Fitting a minibinder to RNA polymerase subunit omega

A protein rich in charged and polar side chains, with oily ones scattered among them, poses a chemical problem for any binder. Covering the oily groups is favorable, but covering their polar neighbors strips away water that must be compensated for. The target here was such a protein, the omega subunit of DNA-directed RNA polymerase from a Planctomycetota bacterium.

The target sequence: MYHHAEKMELTLPQRLQRYVGGSFERTVLLQKRIRQLVRGDSPLFDAELEHIDNPIEIALVELERDLVELVEEEVEEKPTLD

The starting minibinder, 86 residues long: SITLKELIERTARKYGISEETAENAVLYGNFYAIANGLELIEDENGEAVLSEEDEELIIESIGEDDEDADAIIKAAIKGAVIALQQ

Predicted complex (target, then binder):
């Protein structure tokens, strides 16, 4: 039972807003991670064990748990045109 | 070109909902469109919109009978459209 027992559990939109909190950097990070997962990237935690199959929720959980390396990981893994 | 922050502020004012509620909805629609690869179509006026089918998918994913449900749905659709215009 949550500390707000009278209210519903937090919805995915509410969880997204709480993480982003007006931060456009976090919005961009979340957008990028969602695209990576949709393109076939593997979750950074055992999403099957936790019964999470929604890429939005997977990305959010990864970022909430600080599993995703920020800009440096993206740059290192995606070669630019040169 | 409108930013997500501007869209959120205008949406909250337009539909008479809190900025927090509008942000929840706009961000969700934005992320939903990206996650599901939605595409814009052209309406009879040449404007870029979501198809009725894709709007219904967003509506079902929200799945709420909240008093603000109509405003939340409209805000989410706007968030989805802006994601697909980038």
């Amino acid at each position: 039972m949550y500390h707000h027992a009278e209210k519903m559990e937090l919805t995915l939109p509410q969880r997204l807003q709480r993480y982003v909190g007006g931060s456009f950097e976090r919005t961009v990070l979340l957008q990028k991670r969602i695209r990576q997962l949709v393109r076939g990237d593997s979750p950074l935690f055992d999403a099957e064990l936790e019964h999470i199959d929604n890429p939005i929720e997977i990305a959010l959980v990864e970022l909430e748990r600080d599993l995703v390396e920020l800009v440096e990981e993206e740059v290192e893994e995606k070669p630019t045109l040169d | 070109s409108i930013t997500l922050k501007e869209l959120i502020e205008r949406t909250a004012r337009k539909y008479g909902i809190s900025e927090e509620t509008a942000e929840n909805a706009v961000l969700y629609g934005n992320f939903y469109a990206i996650a599901n690869g939605l595409e814009l179509i052209e309406d009879e006026n040449g404007e870029a919109v979501l198809s009725e089918e894709d709007e219904e998918l967003i509506i079902e994913s929200i799945g709420e009978d909240d008093e603000d449900a109509d405003a939340i749905i409209k805000a989410a659709i706007k968030g989805a459209v802006i994601a697909l215009q980038q």

Every structure and outcome below came from a prediction model, so the effects on binding are informed guesses, not measurements. Each design was compared with the parent sequence, meaning the best one up to that point. All substitutions were in the binder, and target residues are identified as such.

The first design, F31M/G37E/G63E, ranked far better than the start, which the model could not place with confidence. M31, on the binder's second helix, lay against the target's L16, T27, L30, I34 and I56. Flexible methionine may suit this mostly hydrophobic patch better than a rigid ring. In the loops, E37 touched the target's V38, while E63 made no lasting contact. Credit could not be divided, and all three went into the parent sequence.

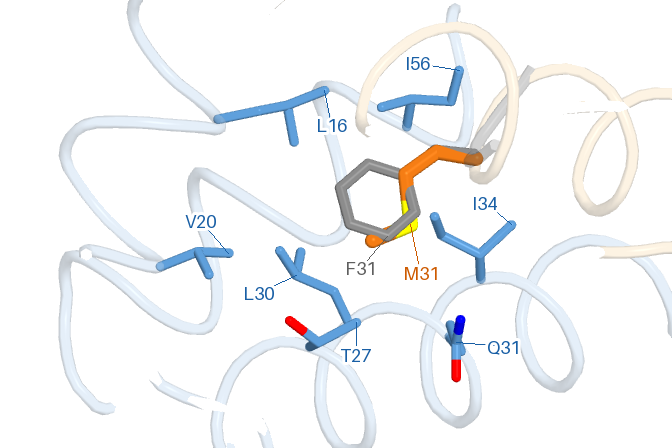
F31M near target L16, T27, L30, I34 and I56, with the old side chain gray, the new one orange and target residues blue. These views use one predicted model apiece and draw its polar contacts as dashes; only those that persist from model to model count as bonds in the text.

L7F/N24L/E37K came out far behind in the prediction, with no reliable binding pose. L7, in the first helix, had been off the interface, but N24, in the second, had met the target's P13 and Q17. Losing a polar group there or reversing the charge at 37 could each have hurt.

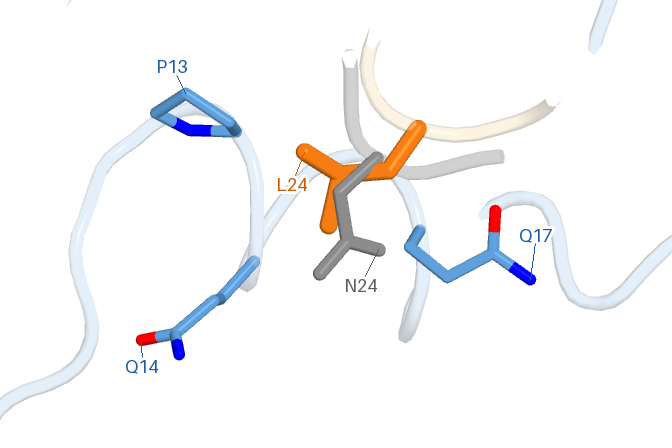
N24L beside target P13, Q14 and Q17.

L27I/E37K was predicted to destabilize the complex severely, and the pose was again uncertain. L27 had rested on the target's V20 from the second helix. Isoleucine branches closer to the backbone and might fit less well, though the accompanying lysine was equally suspect.

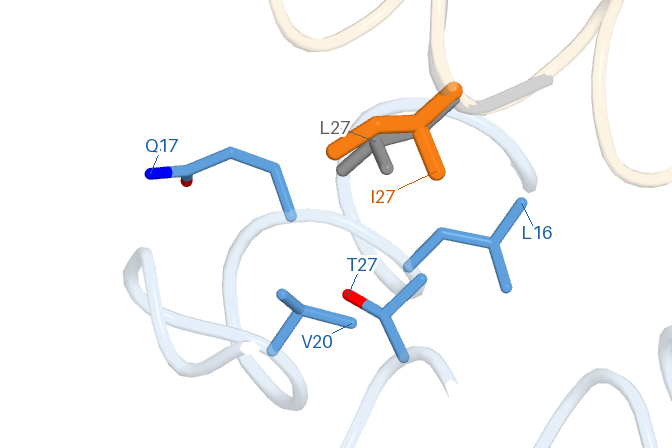
L27I overlaid on the parent's pose, near target L16, Q17, V20 and T27.

A35V, on its own, ranked far worse. The alanine, late in the second helix, had sat against the target's I56, and with valine the model no longer settled on a complex. Two extra methyl groups were apparently too much, suggesting a very close fit.

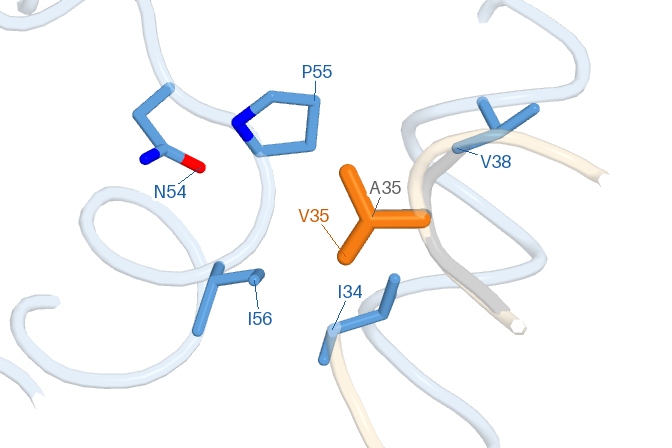
A35V overlaid on the parent's pose, near target I34, V38, P55 and I56.

With S1A/A35F/E37R, the design fell far behind in the prediction and had no trustworthy pose. The terminal S1 had made no regular contact. A ring facing the target's I56 plausibly caused crowding, but the positive charge beside the target's V38 may also have contributed.

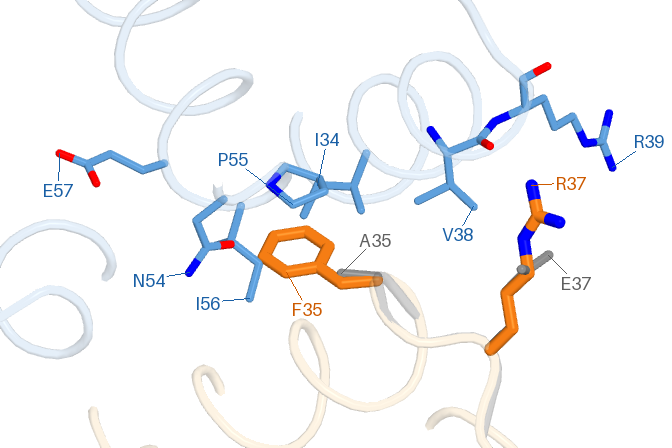
A35F/E37R overlaid on the parent's pose, near target V38, R39 and I56.

L27F/E37K ranked much worse, leaving the binder's position unresolved. Phenylalanine may have been too bulky for leucine's place on the target's V20, but with E37K present again, the ring was not tested separately.

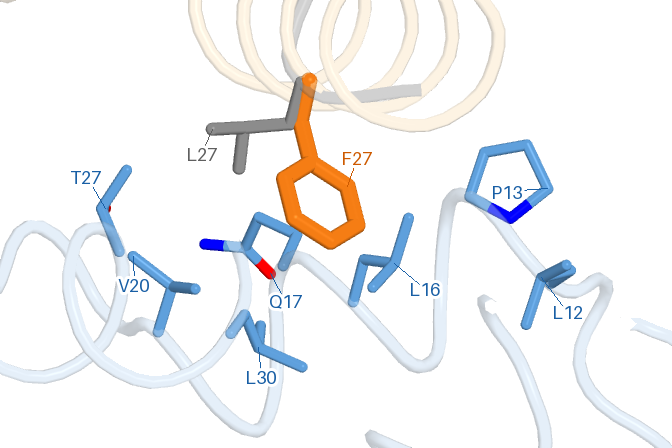
L27F overlaid on the parent's pose, near target L16, V20 and T27.

For L7R/L27A/M31L, the prediction was a strongly destabilized complex, without a credible pose. Alanine shortened the side chain that had reached the target's V20, and leucine put a branch where methionine had fitted the hydrophobic patch. Arginine at 7 might also have disturbed the binder's own fold.

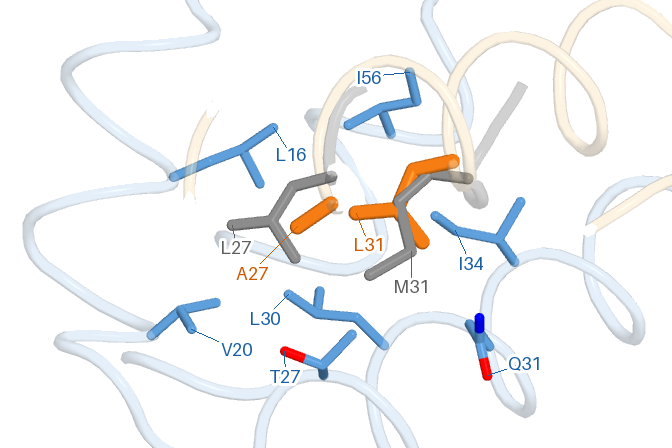
M31L/L27A near target L16, V20, L30, I34 and I56.

I2V/A35R came out well behind in the prediction, and the model could not dock it reliably. I2, near the binder's tip, had no persistent contact. The likelier cause was a long, charged arginine where a methyl group had met the target's I56.

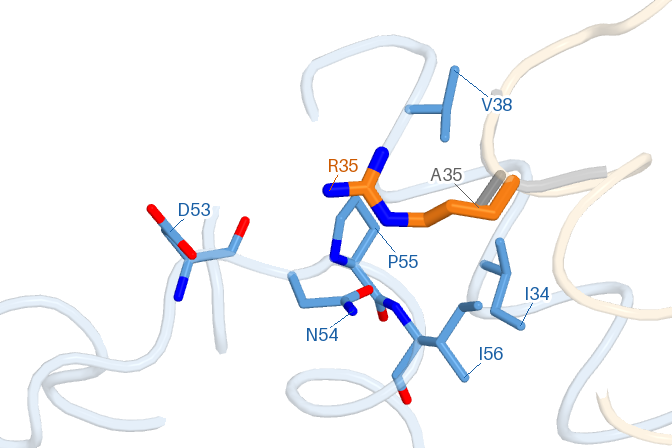
A35R overlaid on the parent's pose, near target D53, P55 and I56.

T21E ranked about level with the parent sequence. Neither threonine nor glutamate at this second-helix position held on to the target, although the binder's Y28 lost its contact with the target's L16. The substitution was not kept.

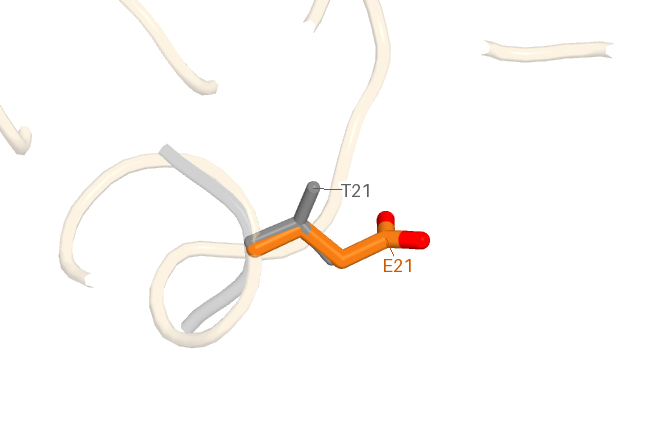
T21E, with no target residue close enough to draw.

E37D/I82M was predicted to destabilize the complex greatly, and no dependable pose remained. I82, in the fourth helix, had been outside the interface. Aspartate kept the charge at 37 with one methylene fewer, so reach toward the target's V38 may matter, unless the methionine was responsible.

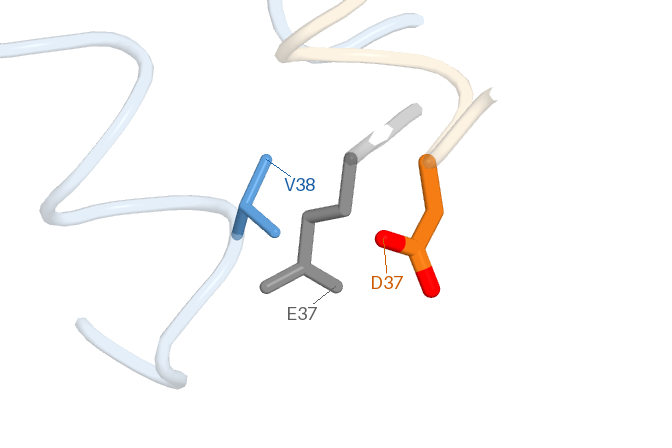
E37D beside target V38.

E67P/I82H came out ahead in the prediction. Neither the loop position 67 nor position 82 touched the target consistently, before or after, so the contacts did not explain the gain. Both substitutions joined the parent sequence.

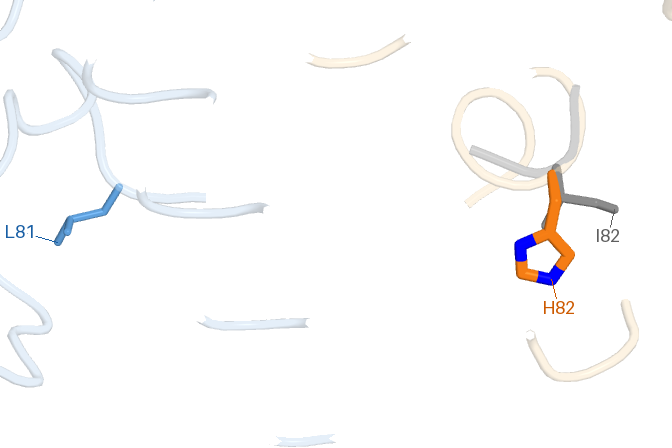
I82H near target L81.

N24E ranked far better and was carried forward. In the current parent, asparagine had touched only the target's Q17, whereas glutamate lay along the target's P13, Q14 and Q17. Its extra length probably let it cover more of that helix while keeping a polar tip among the glutamines. As a lone substitution, it could be given the credit.

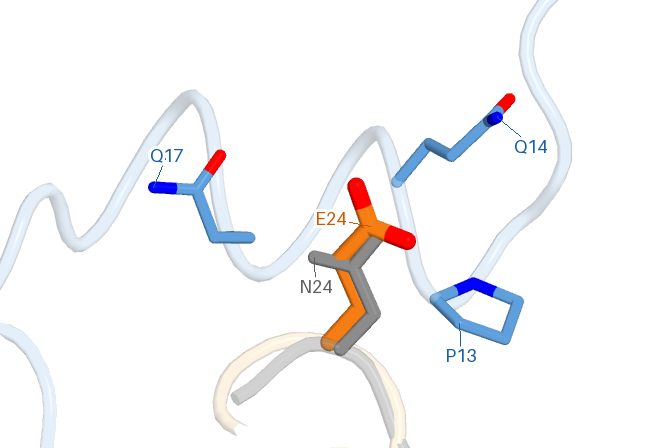
N24E beside target P13, Q14 and Q17.

Y28F/N30V/M31I ranked far worse, and the binder adopted a different pose. In the second helix, Y28 had covered the target's P13 and L16, and N30 had hydrogen-bonded to the target's Q31. Now F28 only grazed that glutamine, V30 leaned on the target's I56, and I31 met the target's L30, Q31 and I34. The lost polar groups may have helped set the helix's register.

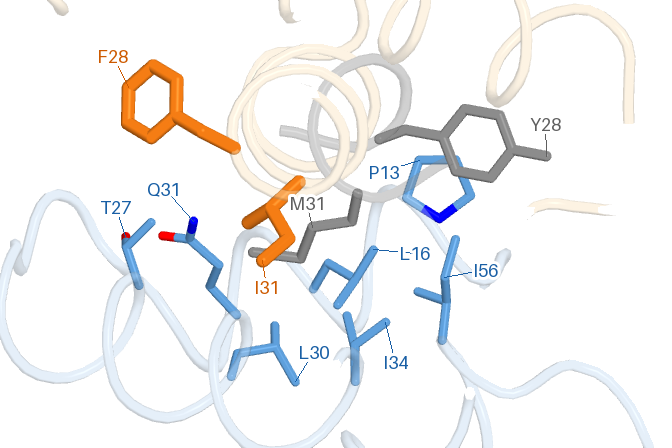
M31I/Y28F near target P13, L16, L30, Q31 and I34.

A35L was predicted to destabilize the complex sharply, leaving no convincing pose. Like valine, leucine was chemically suited to the target's I56, so this second isolated test pointed to size as the obstacle.

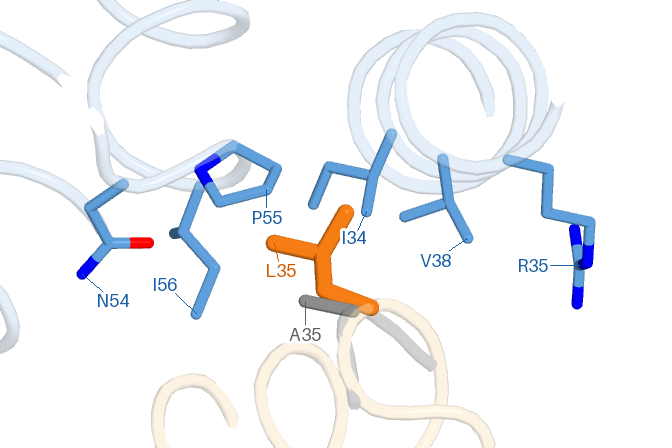
A35L overlaid on the parent's pose, near target I34, V38 and I56.

L27M/E37D landed far behind in the prediction, and its placement was uncertain. It replaced the leucine on the target's V20 with an unbranched chain and again shortened the acid by the target's V38. Either could have loosened the packing.

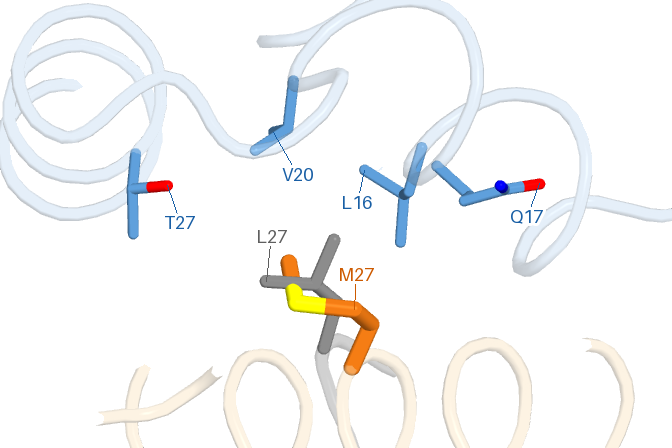
L27M near target L16, Q17, V20 and T27.

Y28R/Y32F/I34H ranked much worse, with no well-defined complex. The binder's Y32 had only brushed the target's I56, but its I34, also in the second helix, had pressed against the target's Q31, I34 and R35. Putting polar side chains there and at 28, over the target's P13 and L16, probably sacrificed hydrophobic burial.

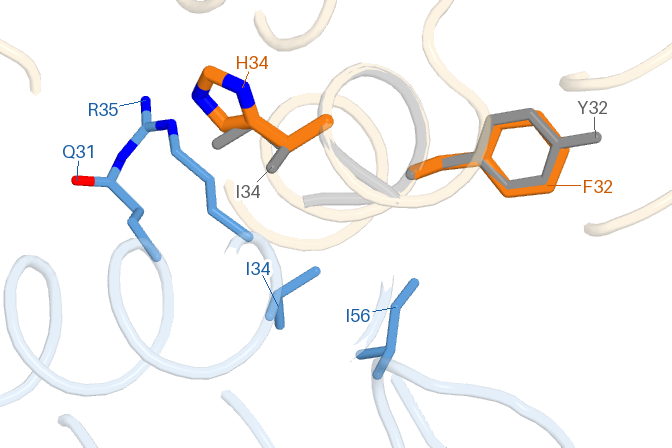
I34H/Y32F overlaid on the parent's pose, near target Q31, I34, R35 and I56.

E23M left the ranking essentially unchanged and was not adopted. The glutamate, early in the second helix, had hydrogen-bonded to the target's Q17 and the backbone of its G22. Methionine instead lay against the target's Q17, V20 and G21, apparently an even trade of hydrogen bonds for packing.

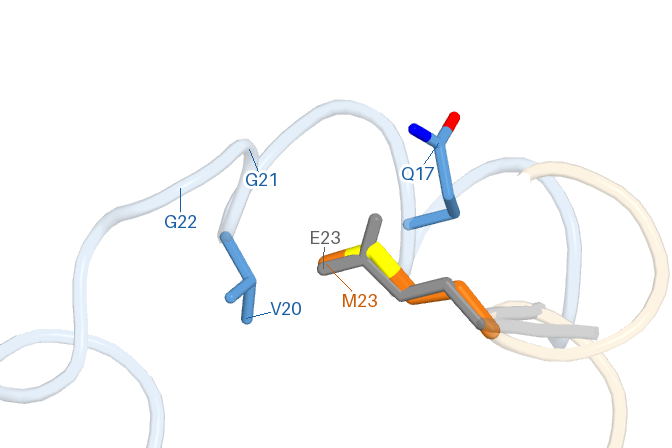
E23M beside target Q17, V20, G21 and G22.

E23Q/M31V/E37L came out far behind in the prediction. Q23 kept the hydrogen bond to the target's Q17 but lost the one to its G22, and L37 still touched the target's V38. V31 reached only the target's I34 and I56, giving up L16, T27 and L30. The binder's L27 gained contact with the target's L16, and Y32 settled onto the target's I56, but this was not enough. Since position 23 had tolerated methionine, the short valine or the missing charge at 37 seemed the likelier cause.

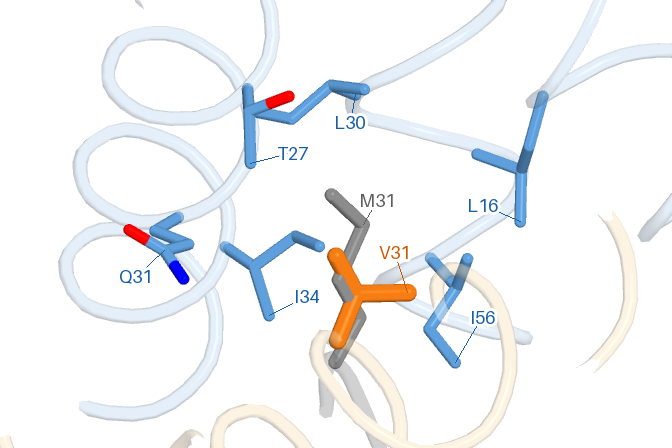
M31V near target L16, T27, L30, I34 and I56.

The best design overall carried N24E/F31M/G37E/G63E/E67P/I82H. It ranked far better than the start and had a confidently predicted interface.

Its sequence: SITLKELIERTARKYGISEETAEEAVLYGNMYAIANELELIEDENGEAVLSEEDEELIIESIEEDDPDADAIIKAAIKGAVHALQQ

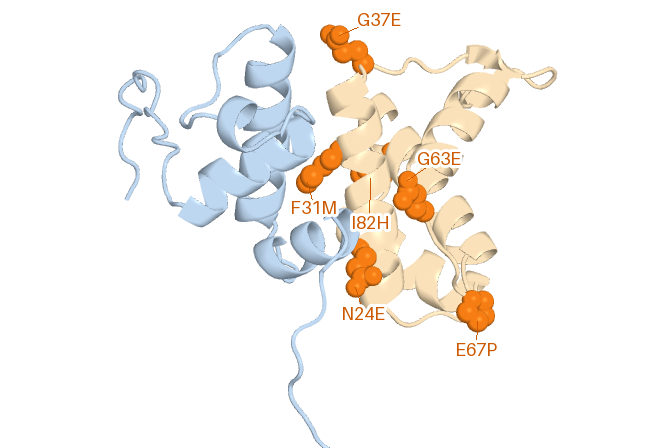
The whole final complex, with the target pale blue, the binder pale orange and side chains differing from the start as orange spheres.

For this target, the predictions favored one binder helix with a hydrophobic center and polar edges. M31 reached across the target's L16, T27, L30, I34 and I56, flanked by the binder's L27 on target V20, Y28 on target P13 and L16, and I34 near target Q31, I34 and R35. N30 supplied a hydrogen bond to the target's Q31, and E37 rested on its V38. Designs replacing any of these ranked worse, though always with other substitutions present, so the individual preferences remain tentative.

The firmest predicted preferences were for glutamate over asparagine at 24, along the target's P13, Q14 and Q17, and for a small alanine at 35, against its I56. Position 23 accepted either hydrogen bonding or hydrophobic packing. Above all, the predictions argued against added bulk at 35 and, less certainly, against a shorter or branched residue at 31 and a shortened, neutral or positive one at 37.